# Design review: a minibinder for a Hafnia alvei type 1 fimbrial protein

The target is a type 1 fimbrial protein from Hafnia alvei.

Target sequence: MNGSILDTACAISIDSQNQTIEMAAVPMSNIERDGVGPEQLFTIQLINCTLTPVTLGRPDWSHFQMTFTGATANDGELFSVVGDAQGLGLSIVDNWGNRVIPGQPMVAQPLHAGNIRLNYRLRLEANHQHLKPGDYQSVIRFNMDYY

Starting binder sequence: SPKARASSGENGEDGNTGEGEILIFINHDEDEDPEFLKKFAYYEAKVLYYAGLPATDENDRMLRYYERQFQALLRKNRLERRRKRKERERLERQ

Backbone model:
């Protein structure tokens, strides 16, 4: 260990760092009709946020920026799923309606001290292939940058 | 006290990082149990209600409680639907 100190504006809560999300089921005919399936709220909690960096001489933290990454489908528009089923992918939308582009940082948000709750909606979407019932799963990773 | 990442490496990169991982389970089938739909509507409404409130300690505690209840309901439903599908497939194979 080189003994260096990381200077970050917030911690990410333990419950947020590793989440398991069960998606709601809906009839496949609804997804075929609408092109979308259920939405599932999830949150990421930033805790103990401070604007004053530990590192002397560094400017105060002012913004944060979220990036979601994972395997993709539909020309990078959706997160892919794996398993028995076909015809579906996942999207994520933030609380203001901004759609996540996998691997691309989202718009930076202003930071404030204390705790910050980030609300997202995970959405199941048809990906223009024949829908097939079954079990499937996905892994989506995220990272925060502070400025 | 210092906050070092567990891995060796890139101190001072872009000034910070925070990371996490989301594992998502999906089950999709044609049939839904009416009792499940009733409970679904109840817990979904509770989760949405508390997610819309200011992020106080009390509101976050209530949100986490209802999120856990909702997730437990959804997990139970997924496992039951999987079980029914496997039985159906077994009967078709004889």
């Amino acid at each position: 260990m080189n003994g260096s100190i990381l200077d970050t504006a917030c911690a990410i809560s333990i419950d947020s760092q590793n989440q398991t999300i069960e998606m709601a089921a809906v009839p496949m005919s609804n997804i075929e009709r609408d092109g979308v399936g259920p939405e599932q709220l999830f949150t990421i909690q930033l805790i103990n946020c401070t604007l004053t960096p530990v590192t002397l001489g560094r400017p105060d933290w002012s913004h944060f920026q979220m990036t979601f990454t994972g395997a993709t489908a539909n020309d990078g528009e959706l997160f892919s799923v794996v398993g028995d089923a076909q015809g579906l992918g996942l999207s994520i939308v933030d609380n203001w309606g901004n759609r996540v582009i996998p691997g691309q940082p989202m718009v930076a948000q202003p930071l404030h001290a204390g705790n910050i709750r980030l609300n997202y909606r995970l959405r199941l979407e048809a990906n223009h292939q024949h829908l097939k019932p079954g079990d499937y799963q996905s892994v989506i990773r995220f990272n925060m940058d502070y400025y | 006290s210092p906050k070092a990442r567990a891995s060796s490496g890139e101190n001072g990169e872009d000034g910070n990082t925070g990371e996490g991982e989301i594992l998502i389970f999906i089950n999709h089938d044609e049939d839904e149990d009416p009792e499940f739909l009733k409970k679904f509507a109840y817990y979904e409404a509770k989760v949405l209600y508390y997610a819309g409130l200011p992020a106080t300690d009390e509101n976050d505690r209530m949100l986490r409680y209802y999120e856990r209840q909702f997730q437990a309901l959804l997990r139970k439903n997924r496992l039951e639907r999987r079980r029914k599908r496997k039985e159906r497939e077994r009967l078709e194979r004889q």

Every structure here, and every gain, loss or lack of change, is computed rather than measured.

## The binder's strand and N-terminal loop

Trial 1 makes the mutation E21→R in the binder's strand. E21 forms backbone hydrogen bonds with target Q17 and Q19, rests against target V139 and makes a salt bridge with target R141. The mutant is expected to be a weaker binder than the starting design, which remains the template, the design on which new mutations are made. No reliable placement emerges for it. Repulsion from R141 is a plausible cause, but there are no new contacts to confirm it.

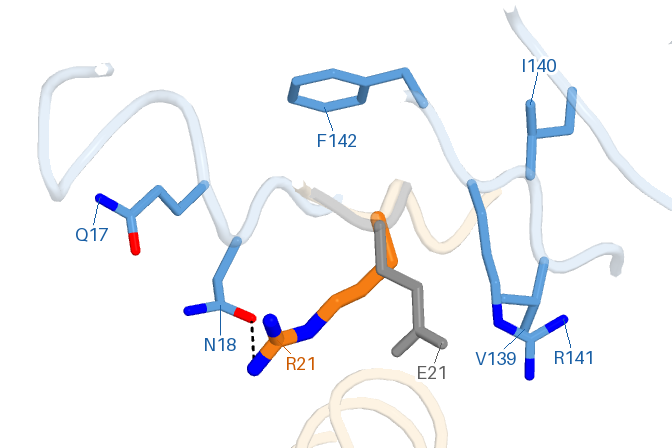
E21→R beside target Q17, V139 and R141, with the old side chain in gray, the new one in orange and target residues in blue. Throughout, dashed lines are the polar contacts of just the one model drawn; the text goes by what most predictions agree on, which may be fewer bonds.

Trial 2 tries P2→R in the binder's N-terminal loop, where the proline has no lasting contact with the target. Predicted binding is about the same, and the template is kept. The arginine finds no regular partner either, which probably explains the result. Elsewhere, binder E32 comes to touch target P27.

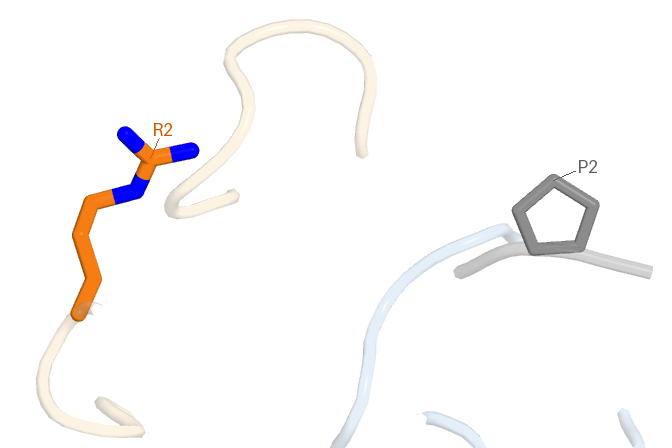
P2→R, with the old binder overlaid on the new pose and no target residue near enough to draw.

## The strand and the helices

Trial 3 combines F25→T in the strand with A51→S in the first helix. Binder F25 lies against target T20, E22 and Q137 and pairs with the backbone of target I21 and M23. Binder A51 touches target L41, and its backbone hydrogen-bonds to target R117 and N119. This variant is expected to bind more weakly and is dropped. Its position on the target is uncertain. Losing the aromatic surface or adding a hydroxyl beside a leucine could each be costly, and the trial cannot separate them.

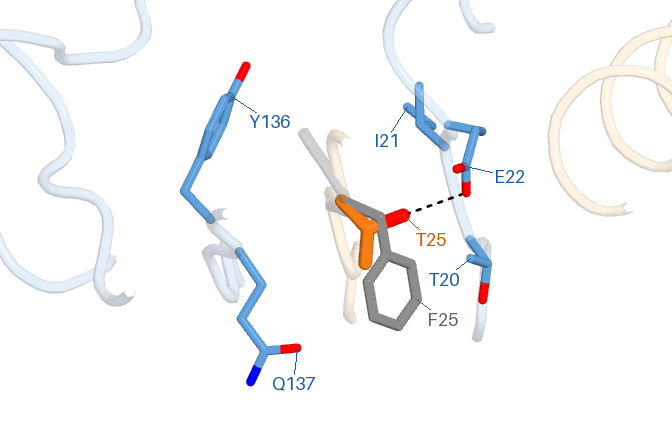
F25→T with target T20, I21, E22, Y136 and Q137.

Trial 4 pairs L23→S in the strand with L74→W in the second helix. Binder L23 makes backbone hydrogen bonds with target Q19 and I21, while binder L74 sits against target E22 and A24. A much weaker binder is expected, so neither mutation is kept. The complex cannot be modelled with confidence. Serine may support the strand less well, or tryptophan may crowd the helix contact, but both ideas are conjecture.

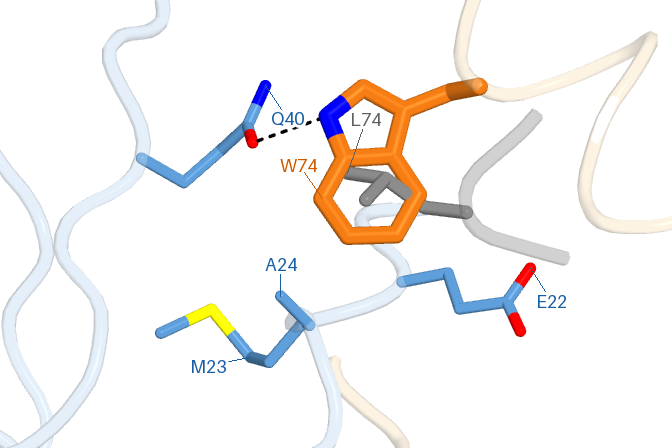
L74→W with target E22, M23, A24 and Q40.

Trial 5 introduces I24→F in the strand and F40→E in the first helix. Binder I24 nestles among target M23, L90, L122 and I140 and pairs with the backbone of target S138. Binder F40 touches target A24. The result is expected to be a much stronger binder and becomes the template, with both mutations.

F24 now contacts target M23, V81, L90, L124 and Y136 and pairs with the backbone of Y136, while E40 only grazes target A24. The pose changes as the strand slides two residues along its groove, altering its register, or which residues pair across the interface. Binder N16 replaces G18 opposite target M144, and binder G18 replaces G20 opposite target F142. Binder T17 takes over the contact with target N143 from E19, and binder I22 occupies the former site of I24. The phenyl ring may favor this register by filling the hydrophobic pocket beside target Y136, although neither mutation is tested alone.

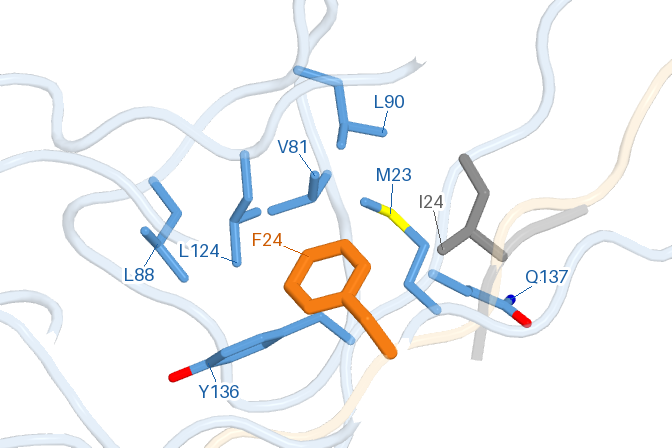
I24→F with target M23, V81, L90, L124 and Y136, the old binder overlaid on the new pose.

## The loops flanking the strand

Trial 6 makes D29→V in the loop after the strand. Binder D29 hydrogen-bonds to the backbone of target M28 and S29, and also touches and hydrogen-bonds to the serine itself. The variant is expected to be a weaker binder than the template and is set aside. V29 lies against target A25 and pairs with the backbone of target V26. The strand slips back to its starting register, with binder G18 opposite target M144. This suggests that the aspartate's polar contacts help hold the newer alignment.

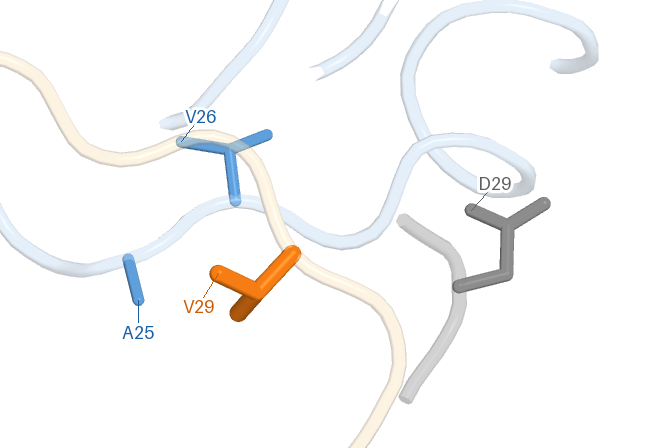
D29→V with target A25 and V26, the old binder overlaid on the new pose.

Trial 7 tests N27→D in the same loop, where binder N27 makes backbone hydrogen bonds with target V26 and M28. A stronger binder is expected, and D27 joins the template. The aspartate keeps those bonds. Elsewhere, binder R81 gains contact with target A25, binder D29 loses its bond to the backbone of target M28, and binder L74 parts from target M23. The added charge may subtly settle the loop, but the contacts do not explain the gain.

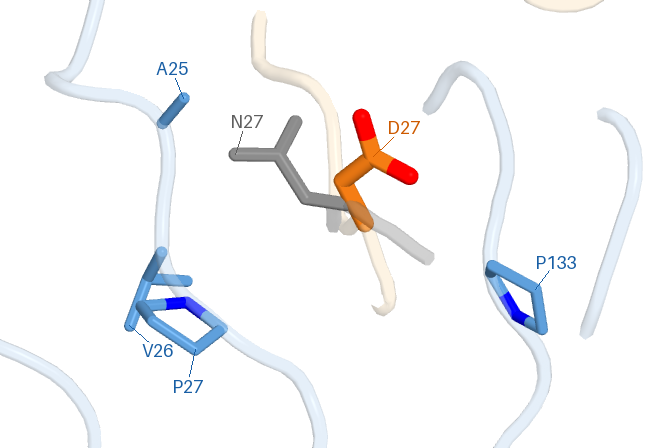
N27→D with target A25, V26, P27 and P133.

Trial 8 places N11→E in the binder's N-terminal loop, at a residue with no persistent target contact. The variant is expected to bind about as well as the template, which stays as it is. E11 also lacks a stable partner, though binder L74 regains its contact with target M23. The position seems to contribute little to the interface.

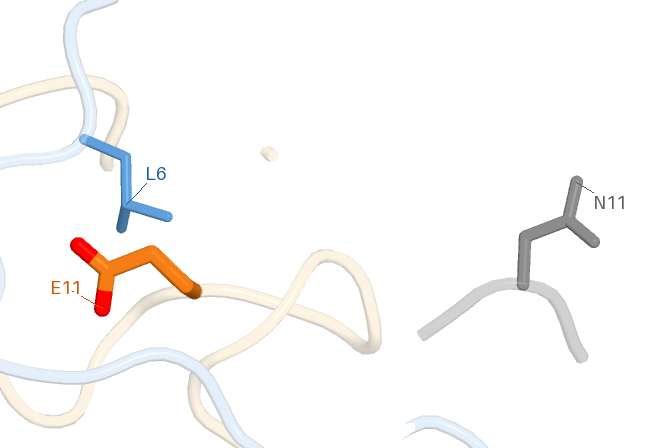
N11→E near target L6, the old binder overlaid on the new pose.

Trial 9 makes N16→H just before the strand, where binder N16 pairs with the backbone of target M144. This mutant is expected to be a weaker binder and is not carried forward. H16 preserves the pairing, but distant salt bridges disappear, from binder R78 to target D135 and from binder R85 to target D84. The local contacts offer no clear cause.

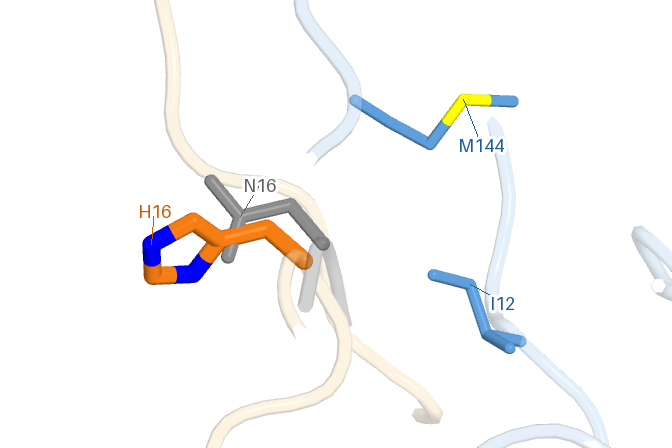
N16→H with target I12 and M144.

## The strand in the target's groove

Trial 10 tries F24→Y. Binder F24 is surrounded by target M23, V81, L90, L124 and Y136 and pairs with the backbone of Y136. Binding is predicted to weaken, so the template keeps phenylalanine. Y24 retains the backbone pairing and still touches M23, L124 and Y136, but loses V81 and L90. Binder F70 gains contact with target Q40, and the salt bridge from binder R78 to target D135 is lost. The hydroxyl probably suits this nonpolar pocket poorly, since burying it costs hydrogen bonds to water.

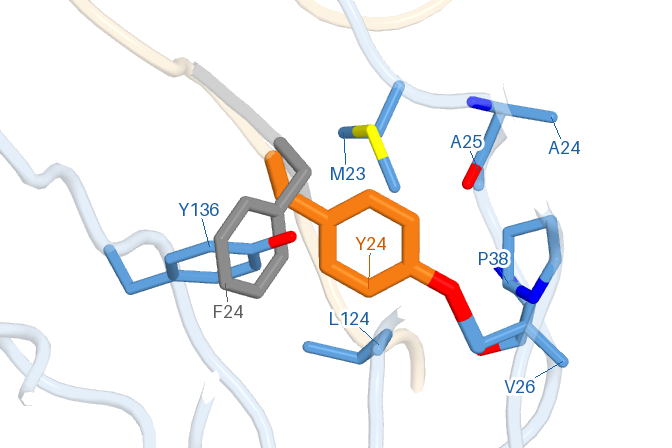
F24→Y with target M23, V26, L124 and Y136.

Trial 11 makes I22→L. Binder I22 fits among target I21, M23, L90, L122 and I140, with its backbone bonded to target S138. The leucine variant is expected to be a weaker binder and is discarded. L22 instead contacts target Q19, F42, F68 and F142 and pairs with target I140, as the strand returns to its starting register. The two side chains are alike in size and hydrophobicity, so shape is the likely difference. Isoleucine branches next to the backbone, which favors strands and may fit this pocket better.

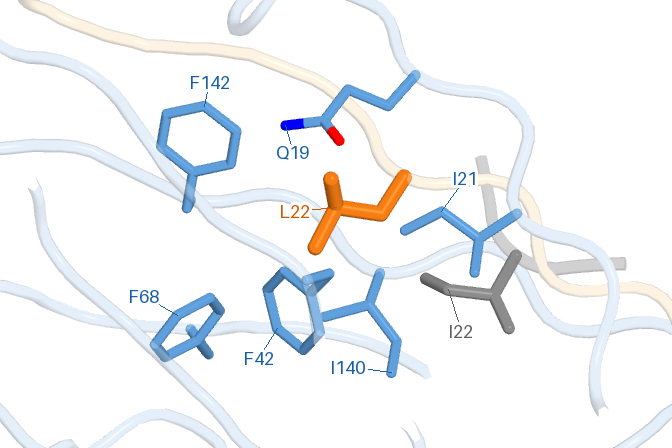
I22→L with target Q19, F42, F68, I140 and F142, the old binder overlaid on the new pose.

Trial 12 reverses a charge with E19→K. Binder E19 sits where E21 does in the starting design, pairing with the backbone of target Q17 and Q19 and lying against target R141 in a salt bridge. Expected binding is essentially unchanged, and the template retains E19. K19 keeps the backbone bonds and touches target N18, V139 and R141, despite being close to the arginine's positive charge. Binder I26 loses contact with target L88, and binder R85 loses its salt bridge with target D84. Packing by the long lysine chain may offset the less favorable charge.

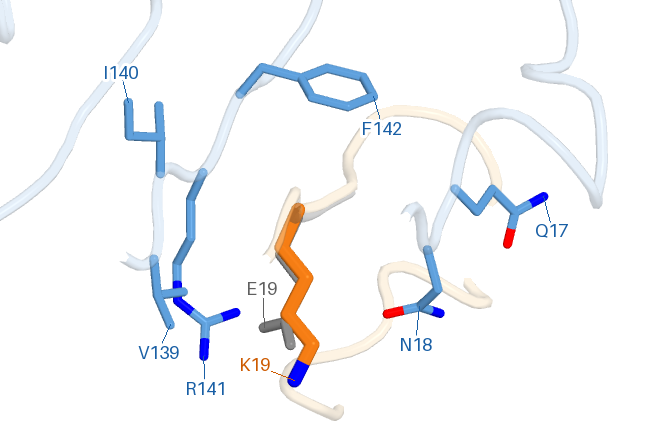
E19→K with target Q17, N18, V139 and R141.

Trial 13 introduces G18→E. Binder G18 meets the target through backbone hydrogen bonding with F142. The mutant is expected to be a much weaker binder, and glycine stays. E18 keeps that bonding and presses against target I12, Q17 and F142. Along the strand, however, binder T17 parts from target N143, binder L23 from target E22, and binder F25 from the backbone of target V26. There is probably too little room for glutamate here, so accommodating it disturbs the rest of the strand.

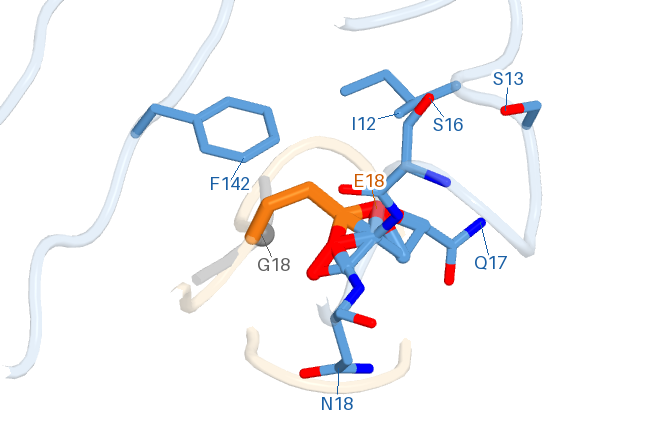
G18→E with target I12, S13, Q17 and F142.

Trial 14 tests E19→D, at the binder glutamate that pairs with target Q17 and Q19 and forms a salt bridge with target R141. A weaker binder is expected, leaving the template unchanged. D19 keeps the backbone bonds and still touches R141, but the salt bridge is gone, as is the one from binder R78 to target D135. Binder N16 gains packing against target M144. Since lysine is tolerated here, reach seems to matter more than charge: aspartate may be too short for either glutamate's salt bridge or lysine's broader packing.

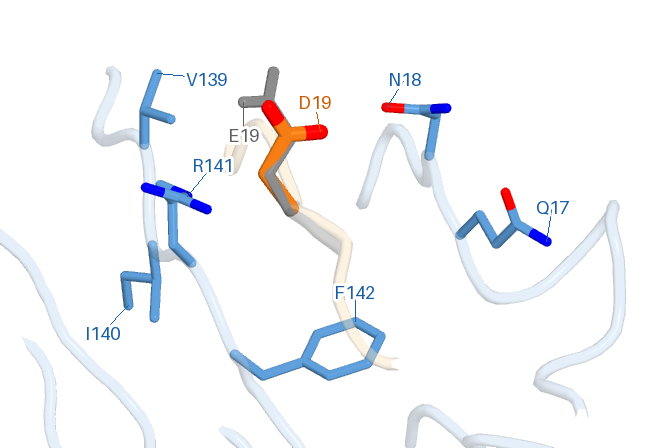
E19→D with target Q17, N18, V139 and R141.

Trial 15 makes F25→D. In the template, binder F25 pairs with the backbone of target V26 and lies over target G134 and D135. The mutant is expected to be a stronger binder and becomes the template. D25 keeps the backbone pairing but gives up the ring's packing and sits near the like charge of target D135. Binder I26 also loses contact with target M28 and P133, and binder R78 loses its salt bridge with D135. These contacts do not account for the improvement.

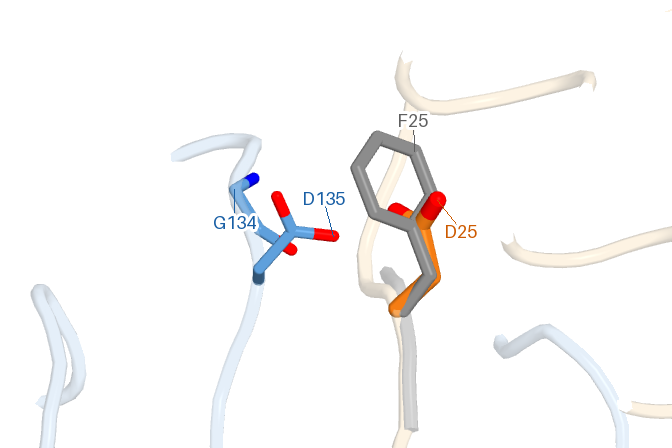
F25→D with target G134 and D135.

## The interface as a whole

The best design is the product of trial 15, carrying I24→F, F25→D, N27→D and F40→E. It is expected to be a much stronger binder than the starting design, and its interface is modelled with confidence.

Final binder sequence: SPKARASSGENGEDGNTGEGEILFDIDHDEDEDPEFLKKEAYYEAKVLYYAGLPATDENDRMLRYYERQFQALLRKNRLERRRKRKERERLERQ

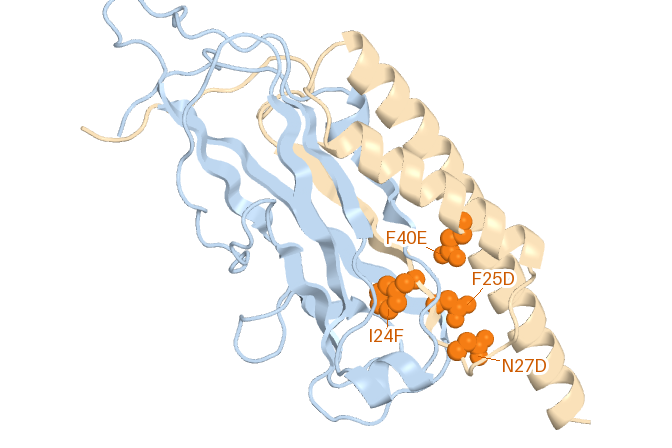
The final complex, with the target in pale blue, the binder in pale orange and the side chains that differ from the start as orange spheres.

The predictions favor a binder that lays a strand between two target segments, Q17 to M28 and G134 to M144, and hydrogen-bonds to the backbone of both. Binder residues 16 to 27 carry this pairing. The preferred register puts binder G18 opposite target F142 and binder F24 opposite target Y136. Both variants that slip out of it are predicted to bind more weakly.

On the inward face of the binder's strand, the predictions favor glycine at 18, isoleucine at 22 and a nonpolar aromatic ring at 24. Binder G20 and I26 continue that face but are untested. On the outward face, a long side chain suits position 19, whether glutamate or lysine. Aspartate is preferred at binder positions 25 and 27, for unclear reasons, and at 29, where it hydrogen-bonds to target S29.

The rest of the binder adds a second surface. Its A51, L53, A55 and L63 gather around target R117, its R68 pairs with target D15, and its Q71, L74, R75 and R78 surround target E22. No single mutation probes these contacts, so their side-chain preferences remain open. The mutations at binder positions 2 and 11 make little difference.

The predictions argue against glutamate at binder position 18 most strongly among the single mutations, and also against histidine at 16, aspartate at 19, leucine at 22, tyrosine at 24 and valine at 29. In the starting register they disfavor E21→R, F25→T with A51→S, and especially L23→S with L74→W. Overall, they favor unbroken backbone pairing and a close match of shape inside the groove, where even a conservative mutation can lower predicted binding.